Side-chain changes in a nanobody against a YCII-related domain-containing protein

The target is a YCII-related domain-containing protein from Pseudomonadota.

Target sequence: MFIISITYKVDLSLVEQHLEAHRTYLDKYYSNGIFVISGATKPRTGGTIIARASRRVIIEAIVKEDPFYKAGIADYSIVEFVPSKARVGLETLLEG

Starting nanobody, numbered sequentially along the chain: EVQLVESGGGLVQAGGSLRLSCVASGINIKIRDLAWYRQPPGNERDWVATIFSTGTAYADSVKGRFTVSRDNAKNTLYLQMNSLEPEDTATYYCWDDFYDIWGQGTLVTVSS

Predicted starting complex, target first:
Amino acid sequence: MFIISITYKVDLSLVEQHLEAHRTYLDKYYSNGIFVISGATKPRTGGTIIARASRRVIIEAIVKEDPFYKAGIADYSIVEFVPSKARVGLETLLEG
Amino acid sequence: EVQLVESGGGLVQAGGSLRLSCVASGINIKIRDLAWYRQPPGNERDWVATIFSTGTAYADSVKGRFTVSRDNAKNTLYLQMNSLEPEDTATYYCWDDFYDIWGQGTLVTVSS
């Protein structure tokens, strides 16, 4: 599984201009099961996406499709981890 | 300038209903995560409900009684409050998560 960290490098007013497109991009990857959960950081300096894919290169390609990436308004970091424990009701997260 | 203005508060008897409005300007509420908070007399602000682009979430204390919704044409967030209880007495605020901006609040008083 992967942790995708997004850090804005522009004012929130410029981020807002791309927000609808960004949310549509997220919906695409929620509908195909790659994105698990996401949200803005607190304080709002960026966002976090938890994703599942078989290889890191898949996530790297998906990140480049993000309207925030295409607009050059955010920096991205990717951490891969191997899930080893999950709470009751979330055990399917261990299968990927 | 981003501005949020709440209205629709008032005095209501227990078991009654109210609908609160939050009119937004300077933002497009269609694409926003917006929330209702409330501040009971002498207490801190408590989260009530959030509306996301794809869903809603509610505090346990209001589930099944309160419904958050939006009217994109009027740029307005709503809170429908049913089966009101005296413990629902508070000043109710709307909040824009993106800019961290609060309205001035509307007072709801629920008498027993």
């Amino acid at each position: 599984m992967f942790i995708i960290s997004i850090t804005y490098k522009v004012d929130l007013s410029l981020v807002e201009q791309h927000l609808e497109a960004h949310r549509t991009y997220l919906d695409k990857y929620y509908s195909n099961g790659i994105f698990v959960i996401s949200g803005a950081t607190k304080p709002r300096t960026g966002g976090t996406i938890i994703a599942r894919a078989s290889r890191r290169v898949i996530i790297e390609a998906i990140v480049k499709e993000d309207p925030f990436y295409k607009a050059g308004i955010a920096d991205y970091s990717i951490v891969e981890f191997v899930p080893s424990k999950a709470r009751v009701g979330l055990e399917t997260l261990l299968e990927g | 300038e981003v501005q949020l203005v709440e209205s629709g508060g008032g005095l209501v008897q227990a078991g009654g209903s109210l609908r609160l409005s939050c009119v937004a300007s300077g933002i497009n509420i269609k694409i926003r995560d917006l929330a209702w908070y409330r501040q009971p007399p002498g207490n801190e602000r408590d989260w009530v409900a959030t509306i996301f682009s794809t869903g809603t979430a509610y505090a346990d204390s209001v589930k099944g009684r309160f419904t958050v919704s939006r009217d994109n044409a009027k740029n307005t967030l709503y809170l429908q409050m049913n089966s009101l209880e005296p413990e629902d007495t508070a000043t109710y605020y709307c909040w824009d998560d993106f800019y961290d901006i609060w309205g001035q609040g509307t007072l709801v008083t629920v008498s027993s």

All structures and binding changes described here come from computational prediction, and none is a laboratory measurement.

1. I31D, in the nanobody's CDR1, decreases predicted affinity. Neither the starting sequence nor this variant settles into a reliable position on the target, so there are no contacts to explain why an acidic side chain does worse than a hydrophobic one. The starting sequence remains the parent sequence, the best design so far and the basis for the next change.

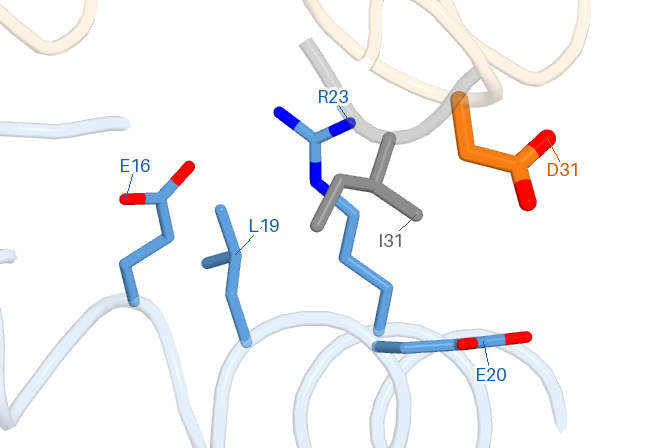
The nanobody change I31D near target E16, L19, E20 and R23, with the old side chain in gray, the new one in orange and target residues in blue. Dashes in these pictures mark polar contacts in a single prediction; the text follows the consensus of the predictions, so the two can differ.

2. With I31A+R32H, both in CDR1, the modelled interface improves, and the pair is carried forward. A defined binding pose now appears. Nanobody A31 rests against the target's helical residues L19 and E20, and its backbone forms a hydrogen bond with target R23, while nanobody H32 hydrogen-bonds to target E16. The small alanine may let the loop approach the helix closely, and histidine suits a carboxylate partner. Because the changes arrive together, neither can take the credit alone.

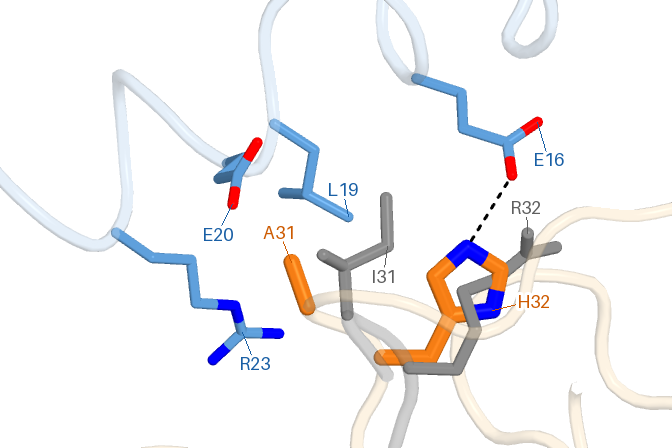
Nanobody changes I31A+R32H with target E16, L19, E20 and R23.

3. D33Q in CDR1 leaves predicted affinity essentially unchanged. Nanobody D33 forms a salt bridge with target R23, whereas the neutral glutamine only grazes that arginine. This parent sequence appears to tolerate losing the charge pair, but the change brings no gain, so D33 stays.

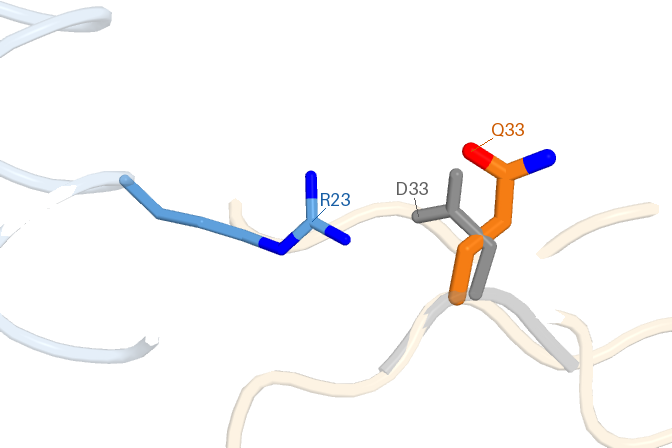
Nanobody change D33Q beside target R23.

4. Predicted affinity decreases sharply for A31L+Y99D, which alters CDR1 and CDR3, and the variant has no dependable pose. Leucine may be too bulky for the place that A31 occupies against target L19 and E20. In the parent sequence, Y99 lies against target E16 and hydrogen-bonds to it, and an aspartate would replace both interactions with a like charge. Either change could be responsible, and neither is kept.

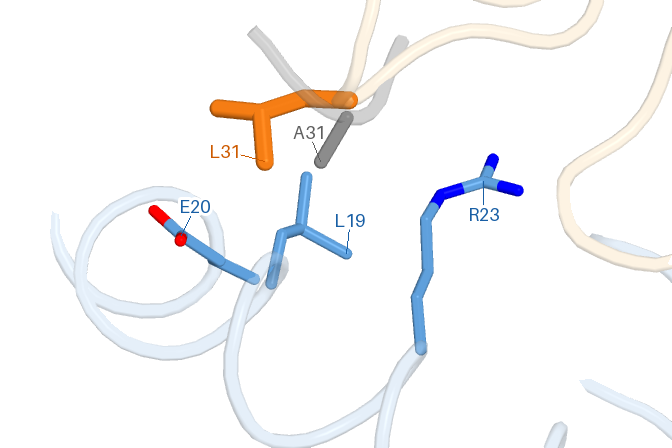
Nanobody change A31L with target L19, E20 and R23.

5. K30G+Y99L, again in CDR1 and CDR3, makes the modelled interface deteriorate greatly. The model can no longer place the nanobody with confidence. Glycine removes the salt bridge from K30 to target E20 and may loosen the loop. Leucine at 99 is still hydrophobic, but it lacks the ring and hydroxyl that tyrosine offers target E16. The two effects cannot be separated here, and the parent sequence stands.

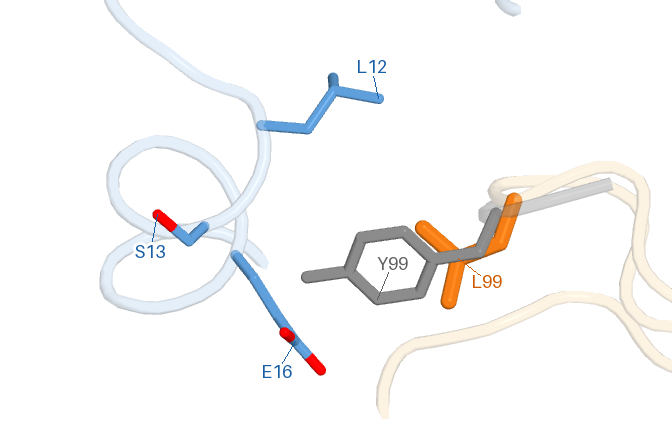
Nanobody change Y99L, overlaid on the parent's pose, with target L12, S13 and E16.

6. Combining N28Y in CDR1 with D97L in CDR3 causes a large decrease in predicted affinity, and no reliable pose remains. In the parent sequence, N28 only brushes target E16, but D97 holds the target's loop residue R44 through a salt bridge and a backbone hydrogen bond. Leucine offers arginine no polar side-chain partner, which makes it a plausible cause, although the larger tyrosine may also interfere. Both changes are dropped.

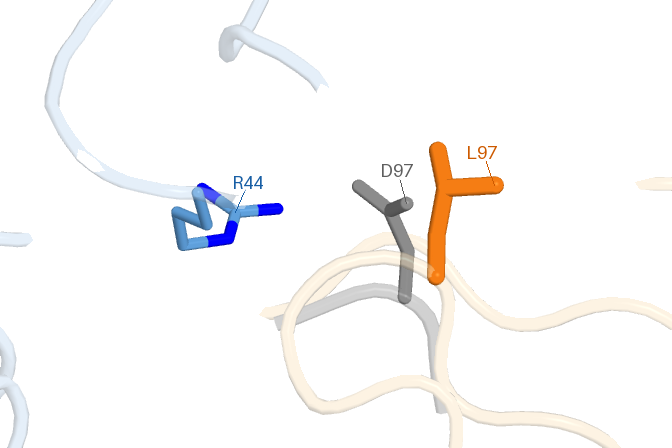
Nanobody change D97L, overlaid on the parent's pose, with target R44.

7. After T54A in CDR2, the modelled interface is about as good as before. Nanobody T54 makes only glancing contact with target D27, and alanine makes no consistent contact with the target. The position seems to lie at the margin of the interface, where trimming a side chain costs little. With nothing gained, T54 is retained.

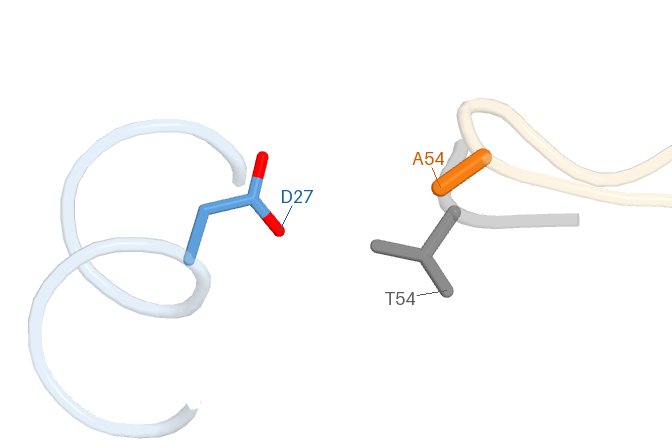
Nanobody change T54A near target D27.

8. For T54R+F98Q, the modelled interface deteriorates severely, leaving the nanobody without a well-defined position. In the parent sequence, F98 of CDR3 lies against target L12, V15, E16, L19 and R44, and its backbone hydrogen-bonds to R44. Polar glutamine is a poor replacement for an aromatic ring on this largely hydrophobic patch. That seems a likelier cause than the change at peripheral position 54, though arginine there is not tested alone. The variant is set aside.

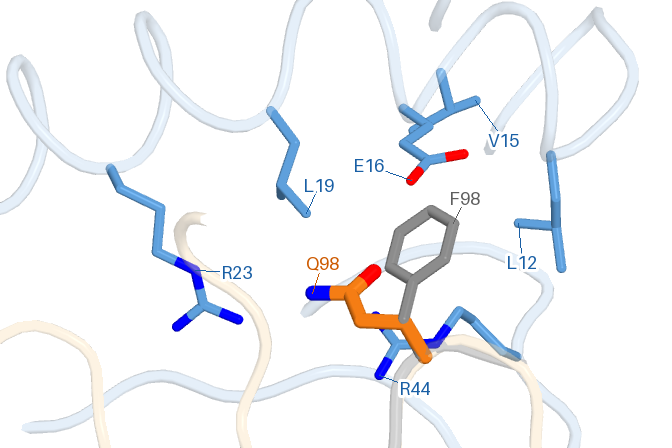
Nanobody change F98Q, overlaid on the parent's pose, with target L12, V15, E16, L19, R23 and R44.

9. N28T+D97L decreases predicted affinity by a wide margin and is not adopted. As in variant 6, the pose becomes uncertain. A small threonine and a large tyrosine at nanobody position 28 give the same result when paired with L97, which points toward the shared loss of a polar partner for target R44. This remains an inference, since both variants also remove N28.

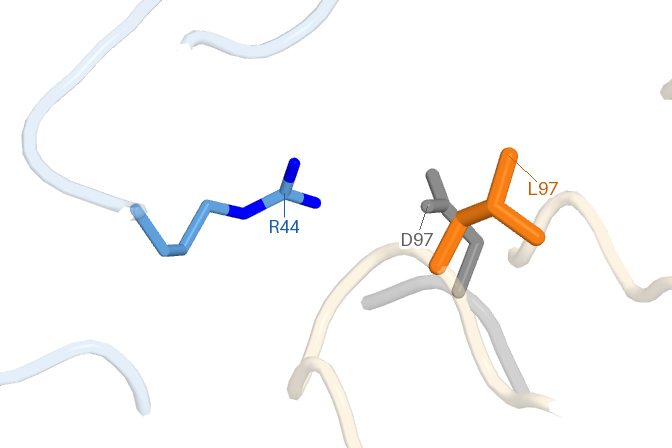
Nanobody change D97L beside target R44.

10. The pair H32Q+T54S brings a steep decrease in predicted affinity. No trustworthy pose is found, and the parent sequence is retained. Serine is a mild change at a nanobody position that already tolerates alanine, so suspicion falls on the loss of H32 and its hydrogen bond to target E16. Glutamine can also donate hydrogen bonds, but its flexible chain may not reproduce the geometry of the histidine ring.

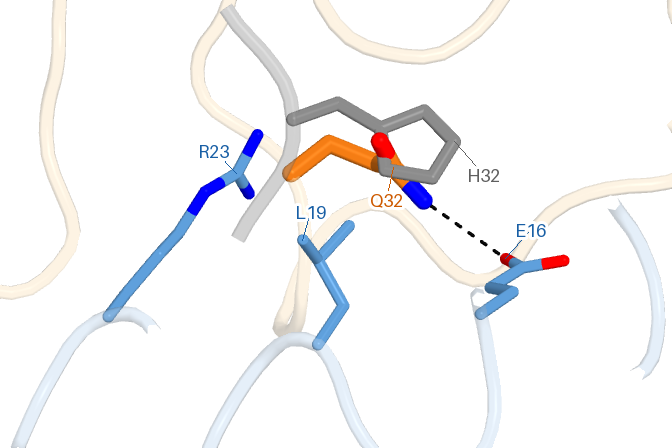
Nanobody change H32Q with target E16, L19 and R23.

11. With H32N+F98E, the modelled interface deteriorates drastically. The variant has no clear binding mode and is discarded. Asparagine at nanobody position 32 may be too short to reach target E16 as histidine does. Glutamate at 98 would put a negative charge against target L12, V15 and L19, close to the acidic E16. Both changes disturb existing contacts, so their shares of the loss are unknown.

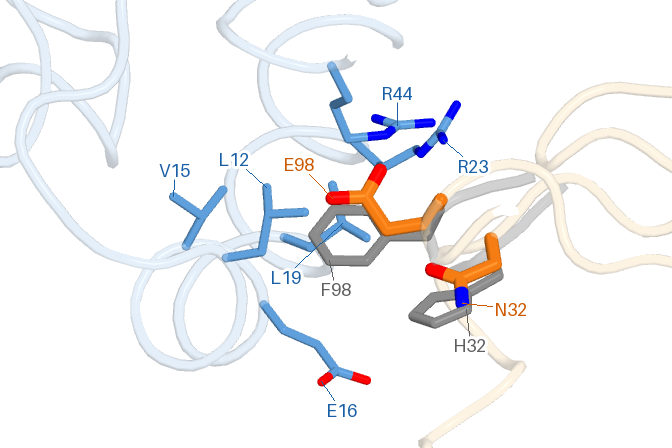
Nanobody changes H32N+F98E, overlaid on the parent's pose, with target L12, V15, E16, L19, R23 and R44.

12. K30S has no appreciable effect on predicted affinity. The salt bridge from nanobody K30 to target E20 gives way to a faint contact from serine, suggesting that this charge pair contributes little here. The loss in variant 5 therefore more likely reflects Y99L, or the flexibility of glycine, than the missing positive charge. K30 remains in the parent sequence.

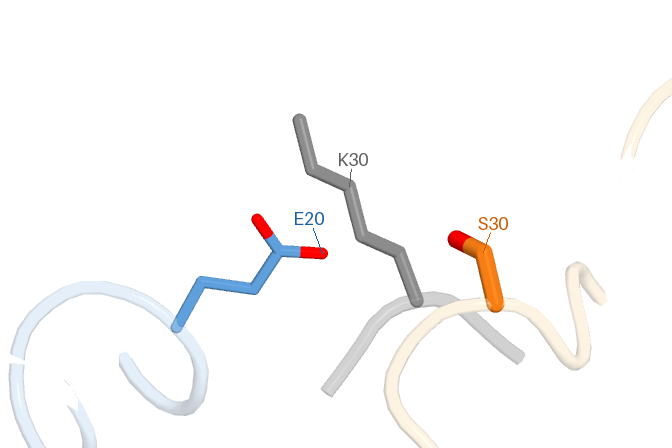
Nanobody change K30S beside target E20.

13. On its own, F98V decreases predicted affinity dramatically. The pose is no longer reliable, and this time a single change accounts for it. Valine is hydrophobic, but it is short and branches close to the backbone, so it probably cannot span target L12, V15, E16 and L19 as phenylalanine does. The patch appears to need size and shape as well as nonpolar character. F98 is kept.

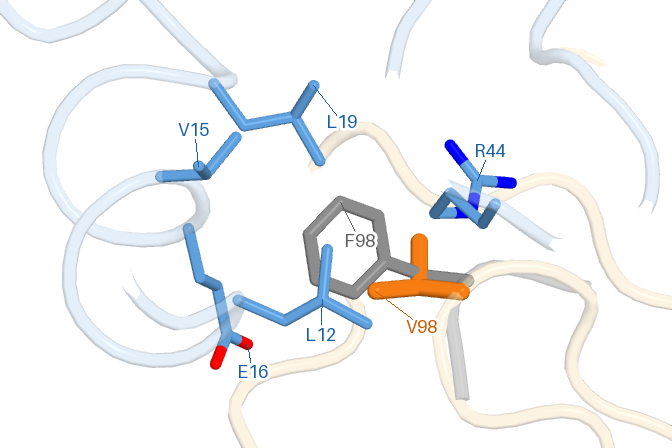
Nanobody change F98V, overlaid on the parent's pose, with target L12, V15, E16, L19 and R44.

14. D97N increases predicted affinity and joins the parent sequence. Asparagine preserves the backbone hydrogen bond to target R44 and replaces the salt bridge with a neutral hydrogen bond. The neighbouring CDR3 contacts also shift: nanobody D100 now lies against R44 and forms a salt bridge with it, while F98 gives up its packing and backbone hydrogen bond to that residue. The gain may come from R44 having both a hydrogen-bonding partner and an acidic one. Position 97 thus seems to need polarity, which leucine lacks, more than charge.

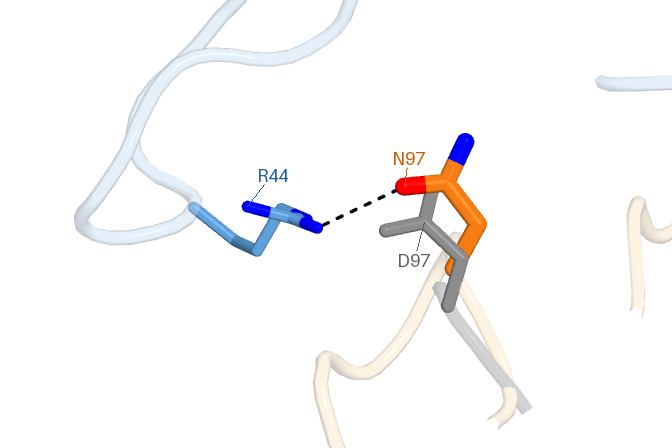
Nanobody change D97N beside target R44.

15. D33R produces a major deterioration of the modelled interface, and the nanobody loses its defined position. The parent's D33 pairs with target R23, so the change replaces an attraction with two positive side chains facing each other. Repulsion and added bulk could explain why arginine does so much worse than glutamine in variant 3, although the parent sequence has changed since then. D33 is retained.

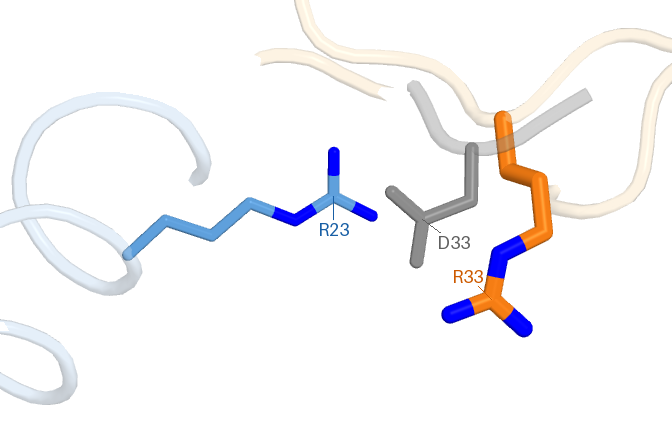
Nanobody change D33R beside target R23.

16. Predicted affinity decreases heavily with W95Q+F98L, two CDR3 changes that are not carried forward. The variant yields no convincing pose. Nanobody W95 has only marginal contact with target R44, though its large ring might support the loop. F98 covers target L12, V15, E16 and L19, and leucine lacks its broad, flat face. The result fits the other replacements of F98, but W95Q may contribute too.

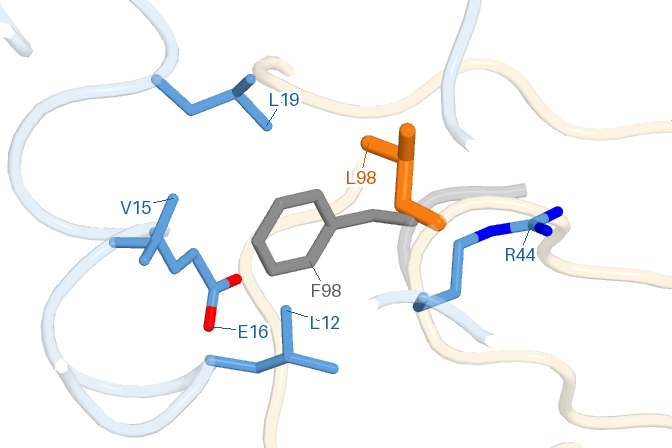
Nanobody change F98L, overlaid on the parent's pose, with target L12, V15, E16, L19 and R44.

17. With I27L in CDR1, predicted affinity increases greatly, and the variant becomes the parent sequence. Leucine, like the isoleucine before it, hardly contacts target E16, so its own contacts do not explain the gain. The differences appear nearby: the backbone of nanobody N28 now hydrogen-bonds to E16, and H32 packs against E16 in addition to its hydrogen bond. Moving the side chain's branch point may let CDR1 settle more snugly against the helix.

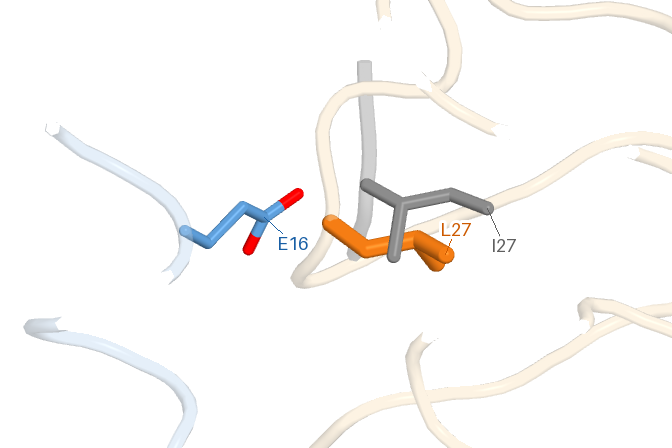
Nanobody change I27L near target E16.

18. Under H32Y+T54G, the modelled interface deteriorates markedly, and the pose becomes unreliable. Nanobody T54 has no persistent target contact in this parent sequence, whereas H32 both rests on and hydrogen-bonds to target E16. Tyrosine keeps a ring, but it is longer and may not fit the same space. Glycine could also make CDR2 more flexible, so the cause is not isolated. Neither change is kept.

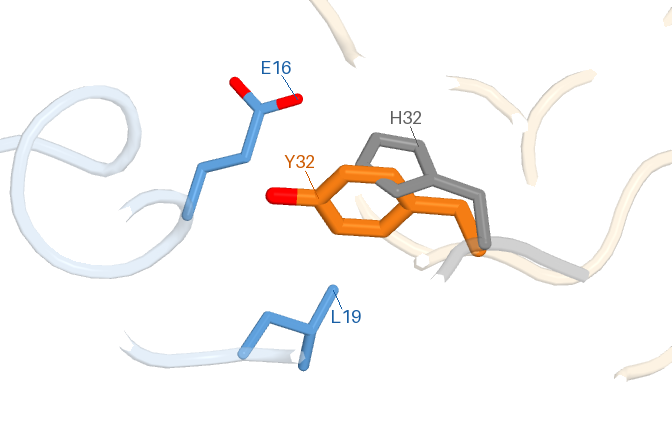
Nanobody change H32Y, overlaid on the parent's pose, with target E16 and L19.

19. D33Q, now made in a parent sequence carrying D97N and I27L, decreases predicted affinity sharply. The salt bridge from nanobody D33 to target R23 is removed, and no dependable pose remains. The same change makes little difference in variant 3, and the contacts do not explain the contrast. The adjusted loops may rely more on this charge pair, so a change tolerated in one sequence needs checking again in another. D33 stays.

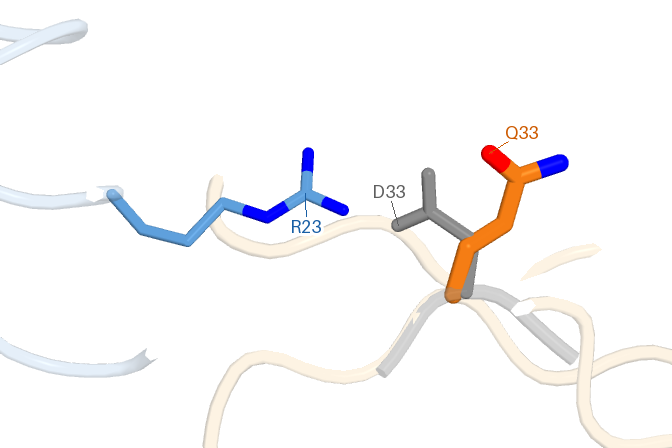
Nanobody change D33Q with target R23.

The best design overall is variant 17, which carries I27L+I31A+R32H+D97N. Its predicted affinity is far higher than that of the starting sequence, although the modelled interface reaches only moderate confidence.

Final nanobody sequence: EVQLVESGGGLVQAGGSLRLSCVASGLNIKAHDLAWYRQPPGNERDWVATIFSTGTAYADSVKGRFTVSRDNAKNTLYLQMNSLEPEDTATYYCWDNFYDIWGQGTLVTVSS

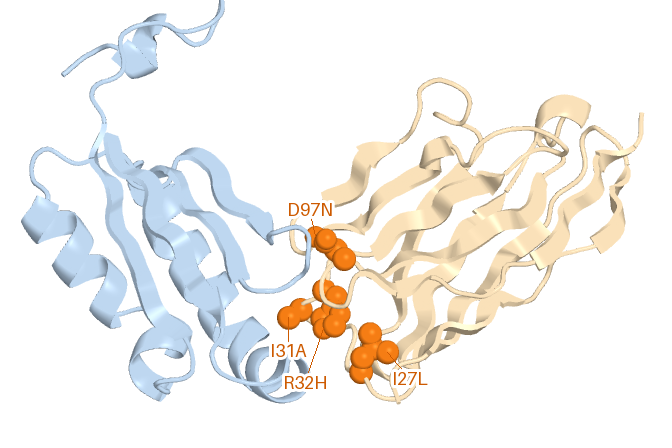
The whole final complex, with the target in pale blue, the nanobody in pale orange and the side chains that differ from the start as orange spheres.

The predictions favor a binder that uses CDR1 and CDR3 to cover the target's helical surface from L12 to R23 while also holding loop residue R44. The best-supported requirement is a large hydrophobic side chain at nanobody position 98, where phenylalanine covers target L12, V15, E16 and L19. Target E16 is surrounded by hydrogen-bonding groups from nanobody H32, Y99 and the backbone of N28, and Y99 also rests on target L12. Histidine at 32 and tyrosine at 99 are favored, although they are only ever replaced alongside another change.

Elsewhere in CDR1, the predictions favor leucine at 27, probably for the shape it gives the loop, a small alanine at 31 against target L19 and E20, and aspartate at 33 opposite target R23. Target R44 is best served by a neutral, polar asparagine at nanobody position 97, with D100 supplying the negative charge. Nanobody positions 30 and 54 appear more permissive, accepting serine and alanine respectively in an earlier parent sequence.

The predictions argue against smaller or polar side chains at nanobody position 98, against removing or reversing the charge at 33, and against aspartate at 31. On the weaker evidence of paired changes, they also disfavor leucine at 31 or 97 and an acidic side chain at 99, facing target E16.